Fitting an antibody to a charged surface on a HIT-like protein

How does an antibody hold on to a surface crowded with charges? Lysines and carboxylates are comfortable in water, and a binder that covers them must make up for the water they lose. Our site, on the cell-cycle regulation HIT-like protein from Candidatus Kinetoplastibacterium, posed that problem, mixing both charges with a few nonpolar side chains, much of it in loops. The structures here were modeled, so every effect on binding is a prediction, not a measurement.

The target sequence was: MNDDCIFCKIIKKDLPAKIVFEDKEFIVFCDKNPIAKLHLLLVTRTHIESLQNISNNDSEWLGRMISIIPKLAIDNGCKDGFRIVSNAGINSGQEVPHLHFHILGGRDLHRKML

The starting antibody Fv, numbered sequentially along each chain, was: VH: QVQLVQSGAEVKKPGSSVKVSCKASGYTFTSYLMHWVRQAPGQGLEWIGYIAPWNGQTEYNQKFKDKATITADESTNTAYMELSSLRSEDTAVYYCARLSTDRSYWGQGTLVTVSS VL: DIQMTQSPSTLSASVGDRVTITCSASSSVSWVHWYQQKPGKAPKLLIYTTDDLQSGVPARFSGSGSGTEFTLTISSLQPDDFATYYCHQDHGDDYTFGQGTKVEVK

Structure prediction before any mutation:
Amino acid sequence: MNDDCIFCKIIKKDLPAKIVFEDKEFIVFCDKNPIAKLHLLLVTRTHIESLQNISNNDSEWLGRMISIIPKLAIDNGCKDGFRIVSNAGINSGQEVPHLHFHILGGRDLHRKML
Amino acid sequence: QVQLVQSGAEVKKPGSSVKVSCKASGYTFTSYLMHWVRQAPGQGLEWIGYIAPWNGQTEYNQKFKDKATITADESTNTAYMELSSLRSEDTAVYYCARLSTDRSYWGQGTLVTVSS
Amino acid sequence: DIQMTQSPSTLSASVGDRVTITCSASSSVSWVHWYQQKPGKAPKLLIYTTDDLQSGVPARFSGSGSGTEFTLTISSLQPDDFATYYCHQDHGDDYTFGQGTKVEVK
Repeated sequence: MNDDCIFCKIIKKDLPAKIVFEDKEFIVFCDKNPIAKLHLLLVTRTHIESLQNISNNDSEWLGRMISIIPKLAIDNGCKDGFRIVSNAGINSGQEVPHLHFHILGGRDLHRKML
Repeated sequence: QVQLVQSGAEVKKPGSSVKVSCKASGYTFTSYLMHWVRQAPGQGLEWIGYIAPWNGQTEYNQKFKDKATITADESTNTAYMELSSLRSEDTAVYYCARLSTDRSYWGQGTLVTVSS
Repeated sequence: DIQMTQSPSTLSASVGDRVTITCSASSSVSWVHWYQQKPGKAPKLLIYTTDDLQSGVPARFSGSGSGTEFTLTISSLQPDDFATYYCHQDHGDDYTFGQGTKVEVK
């Protein structure tokens, strides 16, 4: 845990968030500044800075992380499609250095990747 | 050392109001939620609400929404809870607390007694 | 909001006894926390996220459970363990406590 990290503070309940799902490995909450009708953040409870910091030894929990996304998207109205984005490192524009996936969806979602 | 020091016991008449204070030290007051929890005599713990001291945002248990008002003063590192229209059933010990998932810090409690 | 119901409300026990307290949630939660409170004192966090012991808590305390059913176990009750115990859940903005279980001298 990192006391200066906004996501670590949300995980510890030191900051409020609209939580959609949580277990001992992951937490999912609404982005406070959404860019799509559905905009969830899927976040590791362990403080890991980005995908730059993982290796082949992480495959099992990464598999579990990705596996929860389809049900989250369907349960939140996005059965017809969703986009997953993870920004890794400063050149990607990562603002919070804590591994997370954006889950984006809705009929108004921009069809071009960028 | 994190410390939460509350104001002293109060004896109040029905219909009046009371304001309990909670002064924080040993941590950055504006970086954590401050909760209020009550405990009536011989009863369990009830969550009242919290305040985010950095912007004044509050959340309340629906039971206490029209009873309690939580505020904070950043300049003195102090949270407040005001109880209005006091009734005998508002007699309880009132705690302020910083409630993280993996640690908690509690004030010593403030007994508010409402009697005629 | 999520209601937390503890069982039993009061438990009489002797030093050395194994004590088990249960907590039932009105809907599924991922974990609960356990607090201990002695008369005239503020609550003290014992166990967080179901089974993680807080620093300084004796190993005779343990927690388990999932979904809607959770337990606190004291493997061999000590004199210092006569107290009231509360389960607590903190999911979302819904912070609720069980009604408490008083463990008292038999």

At the outset, the heavy chain lay against the target from K9 to P16, while the light chain met K13, E22 through K24, and R45. This design served as the current lead, and each mutant was built on, and compared with, whichever design held that place.

The first mutant combined light D90Y, H91D and G92P, and was predicted to be severely damaging. Light D90 had rested against target K13 and made a backbone hydrogen bond to it, while light H91 lay against target E22. Afterward, the complex could not be modeled reliably. An aspartate beside a glutamate invites repulsion, and proline restricts a loop's backbone, but no single replacement could be blamed.

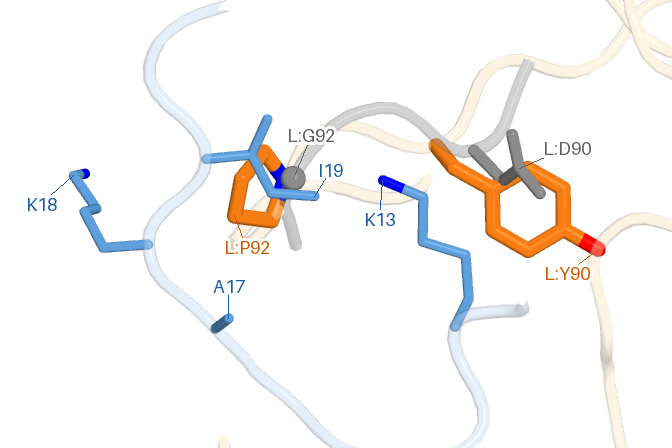
Light G92P and D90Y near target K13, A17, K18 and I19, with old side chains in gray, new ones in orange and target residues in blue. The close-ups each come from a single predicted structure, whose polar contacts are dashed; the text goes by what most predictions agree on, which may be fewer bonds.

Heavy S100H, made alone, was also predicted to be highly damaging. The serine had hydrogen-bonded to target D14, and with histidine no dependable binding arrangement emerged. Histidine can donate a hydrogen bond too, so the likelier difficulty was fitting a ring where a small hydroxyl had been.

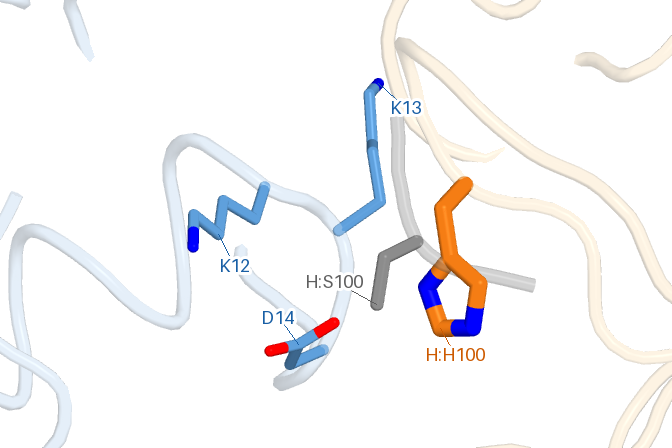
Heavy S100H with target K12, K13 and D14.

For heavy L33F and L99A together with light D90I, the prediction was severely damaging. Heavy L33 had shared a main-chain hydrogen bond with target D14 and nestled against D14 and P16, whereas heavy L99 only grazed the target. The mutant's position was too uncertain to read new contacts. Phenylalanine may have crowded the target loop, or isoleucine may have been a poor neighbor for target K13.

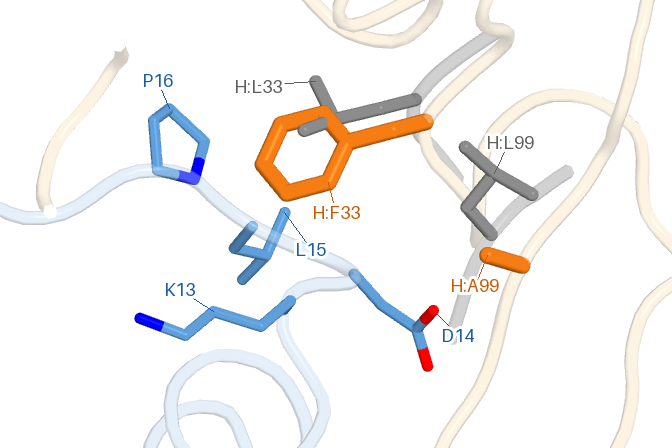
Heavy L33F and L99A, overlaid on the earlier design's pose, with target K13 through P16.

Next came heavy L33Y and D102Q with light T49G, a set predicted to be strongly damaging. Again an aromatic ring replaced the leucine beside target D14 and P16. Heavy D102 had only brushed target K12, and light T49 had made a backbone hydrogen bond to target K24. No trustworthy complex resulted, so ring bulk, lost charge and a looser light-chain loop all remained possible causes.

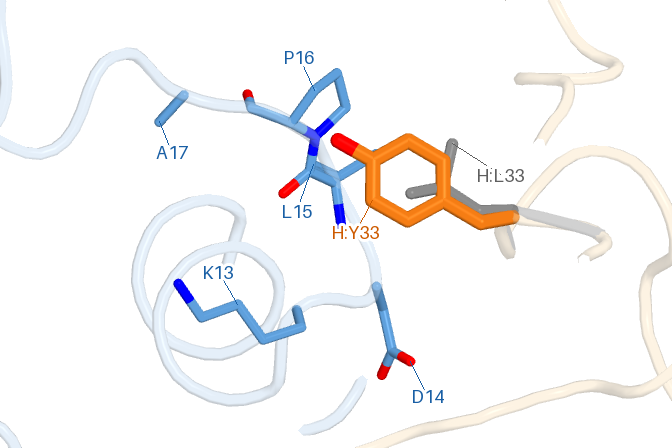
Heavy L33Y, superimposed on the earlier design's pose, with target K13 through A17.

The single replacement light W31D was predicted to be very damaging. Tryptophan had spread its broad face across target E22, D23 and R45, and without it the antibody found no convincing placement. Aspartate might seem a partner for the arginine, but it probably gave up too much surface while bringing negative charge toward the two acids.

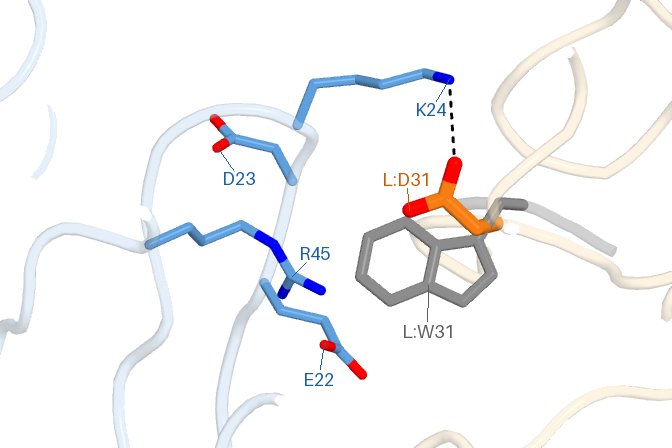
Light W31D with target E22, D23, K24 and R45.

Pairing heavy S31R with heavy L99F was predicted to be damaging, though less drastically. Heavy S31 had made a backbone hydrogen bond to target K9, and heavy L99 sat at the fringe of target K12 and K13. The new contacts could not be established. Arginine near a lysine could have been repulsive, although the larger ring at 99 might equally have mattered.

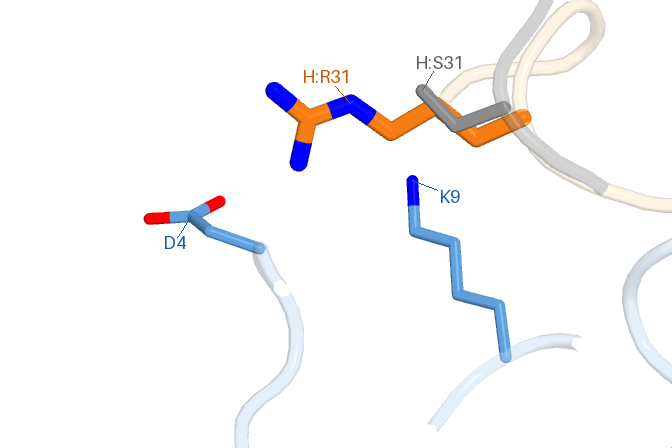
Heavy S31R with target D4 and K9.

A mutant carrying heavy L33Q and D102Y was predicted to be severely damaging. It put a polar amide where leucine had touched target D14 and P16, and removed an acid near target K12, leaving no reliable model of the complex. Phenylalanine, tyrosine and glutamine at heavy 33 had now all accompanied large losses, suggesting that leucine's shape and nonpolar character both mattered, though none was tested alone.

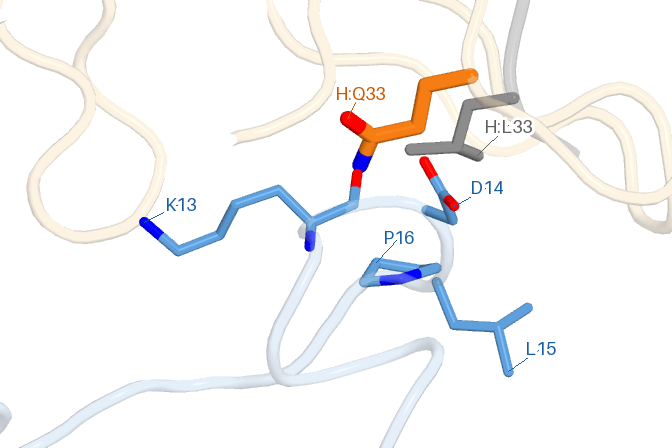
Heavy L33Q with target K13, D14, L15 and P16.

Heavy R103E with light W31Y was predicted to be tolerated, with essentially no net change. The arginine had held a positive charge close to target K12; glutamate removed that pairing but scarcely reached the lysine. Tyrosine kept contact with target D23 and R45 and hydrogen-bonded to E22. Another aromatic ring could apparently serve at light 31, although opposing effects might have canceled. Neither replacement was kept.

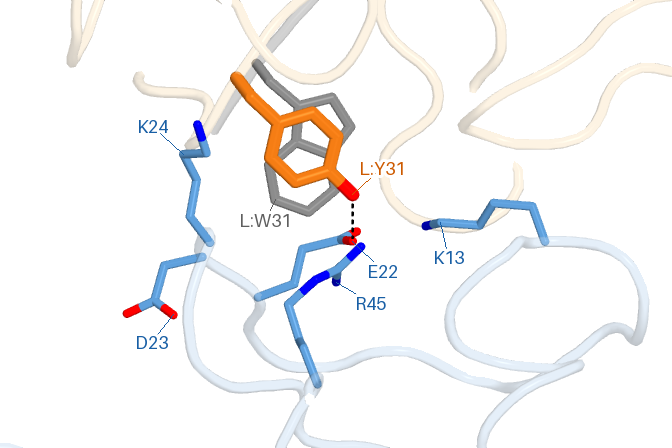
Light W31Y with target K13, E22, D23, K24 and R45.

Heavy T101I, on its own, was predicted to be advantageous, and it became the current lead. Threonine had lain against target K12, sharing a main-chain hydrogen bond and offering its hydroxyl to the lysine's backbone. Isoleucine lost the hydroxyl's bond but preserved the rest. Why might that help? Lysine has a long hydrocarbon stem, and covering it with a nonpolar side chain may have been worth more than a hydrogen bond that water could also supply.

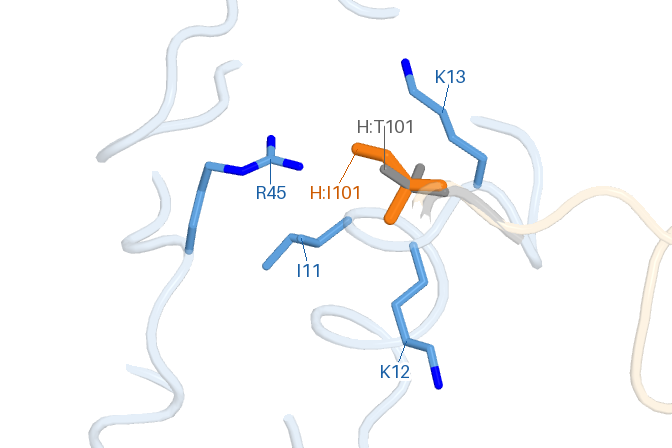
Heavy T101I with target I11, K12, K13 and R45.

On that background, heavy Q57D was predicted to be tolerated, making no real difference. Neither side chain held a persistent contact with the target, so the added charge presumably had no partner. The current lead kept its glutamine.

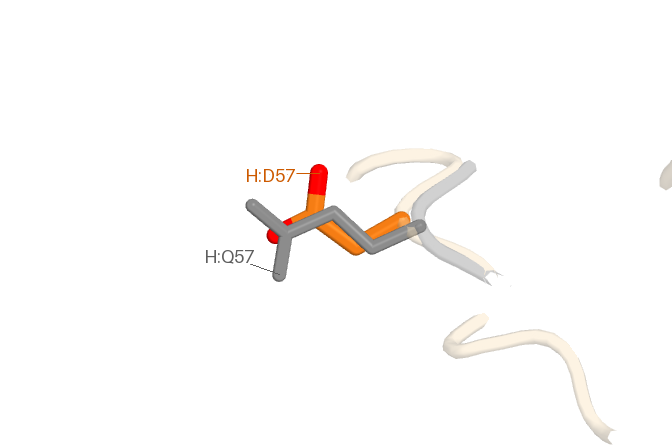
Heavy Q57D, with no target residue near enough to be drawn.

The combination of heavy S31G, heavy S100W and light G92D was predicted to be highly damaging. It removed the serine that bonded to target D14 and placed an acid where light G92 had skimmed target K13 and E22. No credible bound arrangement remained. Given the histidine result, a large ring at heavy 100 was the natural suspect, though the other replacements could have contributed.

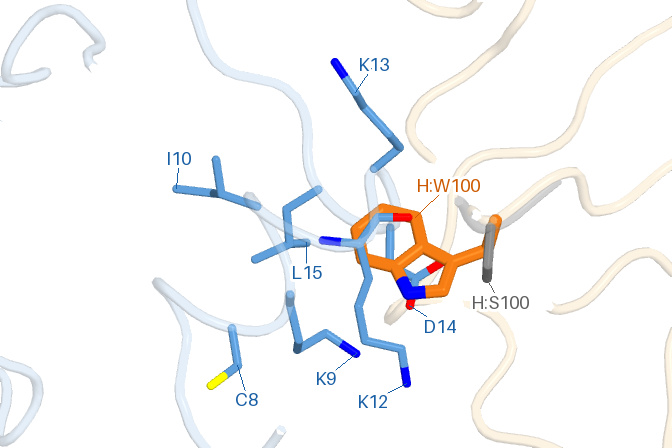
Heavy S100W, overlaid on the earlier design's pose, with target residues including K12, K13 and D14.

Heavy S31G returned alongside heavy W54I and light H91F, and this mutant was predicted to be advantageous. Glycine retained the backbone hydrogen bond to target K9. Light H91 had by now only a glancing contact with target E22, whereas phenylalanine settled against I19, V20 and E22, plausibly a better match for that partly nonpolar stretch.

Heavy I54 lost the tryptophan's contacts with target L15 and P16, but heavy L33 now reached L15, and heavy Y50 and A52 closed against P16. Removing the bulky ring may have let those neighbors approach. The credit could not be divided, and all three replacements passed into the current lead.

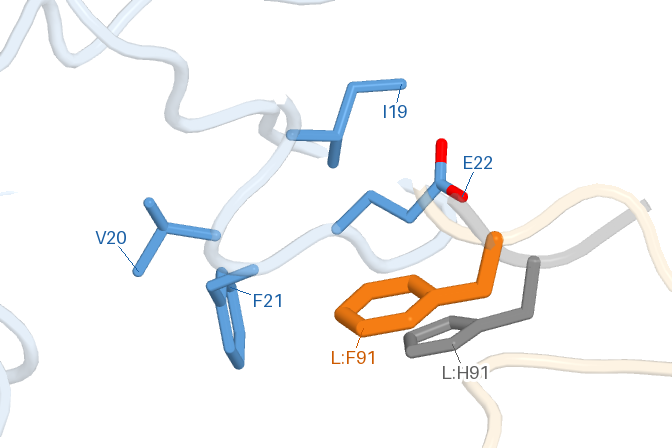
Light H91F with target I19, V20, F21 and E22.

The prediction for light G92A was that it would be tolerated, with little change either way. Glycine had grazed target A17 and I19, and alanine still only grazed I19, so the extra methyl group apparently found little to do. It was not carried forward.

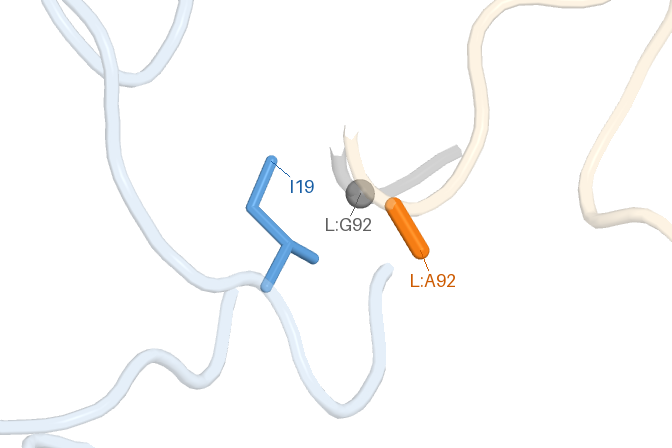
Light G92A with target I19.

Together, heavy G31I, light F91M and light G92A were predicted to be damaging, and the current lead stood. Heavy I31 leaned on target K9 but lost the backbone hydrogen bond. Methionine gave up the ring's contacts with target I19 and V20 and only brushed K13 and E22, while light A92 made no lasting contact. Since the alanine alone had been neutral, the loss probably came from one or both of the other replacements.

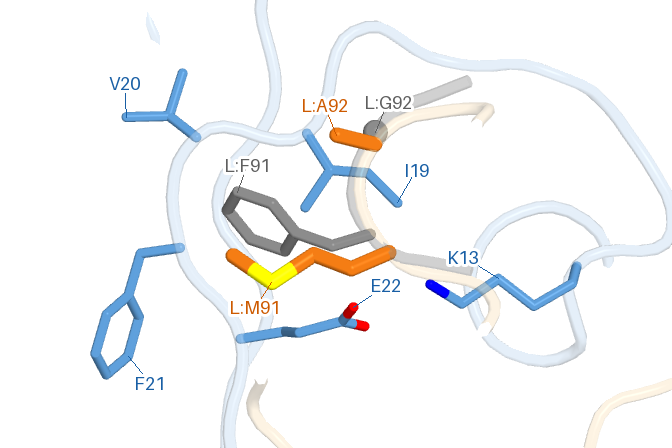
Light F91M and G92A with target K13 and I19 through E22.

Heavy R103E combined with light Y95W was predicted to be advantageous, and both entered the current lead. Tyrosine had hardly reached target K13, but the larger tryptophan lay against it. Salt bridges also appeared between light D90 and target K13, and between light D93 and target K18. Heavy 103 had no stable contact before or after. The contacts therefore pointed toward the tryptophan, but it was never tested alone, and reversing a charge near so many lysines could have helped at longer range.

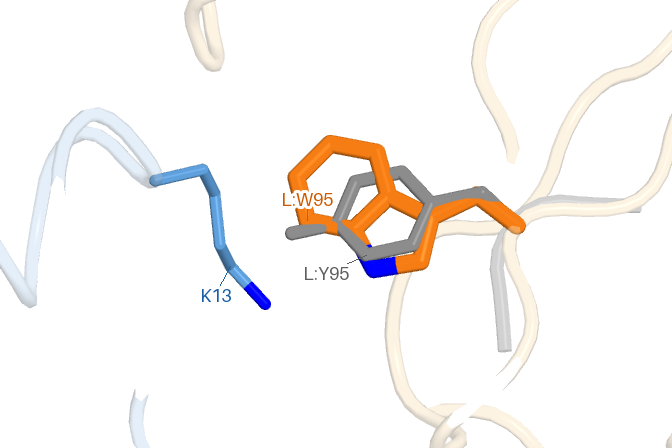
Light Y95W with target K13.

That mutant was the best design overall, with predicted binding far better than at the start. It carried heavy S31G, W54I, T101I and R103E, plus light H91F and Y95W, and its interface was modeled with confidence.

Its sequence was: VH: QVQLVQSGAEVKKPGSSVKVSCKASGYTFTGYLMHWVRQAPGQGLEWIGYIAPINGQTEYNQKFKDKATITADESTNTAYMELSSLRSEDTAVYYCARLSIDESYWGQGTLVTVSS VL: DIQMTQSPSTLSASVGDRVTITCSASSSVSWVHWYQQKPGKAPKLLIYTTDDLQSGVPARFSGSGSGTEFTLTISSLQPDDFATYYCHQDFGDDWTFGQGTKVEVK

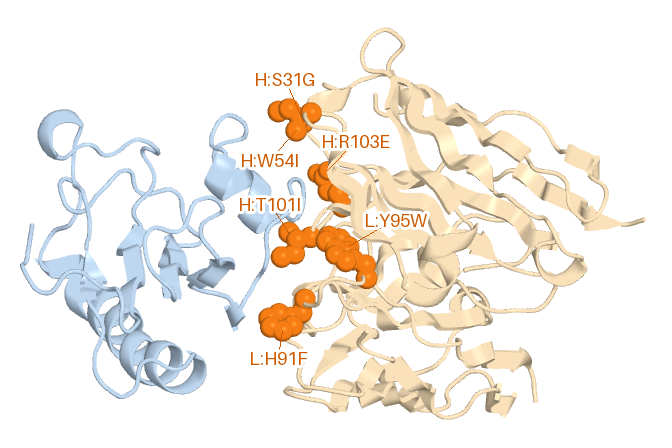
The whole final complex, with the target in pale blue, the antibody in pale orange and side chains that differ from the start as orange spheres.

So what did this target want? The predictions favored a close fit around target K12 through P16, with leucine at heavy 33 and a small hydrogen-bonding serine at heavy 100, both meeting D14, and nonpolar isoleucine at heavy 101 against K12. Glycine or serine at heavy 31 preserved the backbone bond to target K9. On the light chain, the favored designs used aromatic rings: at 31 across target E22, D23 and R45, at 91 along I19 through E22, and at 95 against K13. Around these, aspartates paired with the target's lysines, heavy D102 with K12, light D90 with K13, light D93 with K18, and light D51 and D52 with K24.

The predictions argued most directly against a ring at heavy 100 or an aspartate at light 31, and more tentatively against replacing heavy L33, light D90 or light F91. An acid added without a partner, at heavy 57, brought nothing. On this charged surface, they favored keeping the backbone hydrogen bonds, covering the nonpolar parts of the target's side chains, and placing negative charge where a lysine could reach it.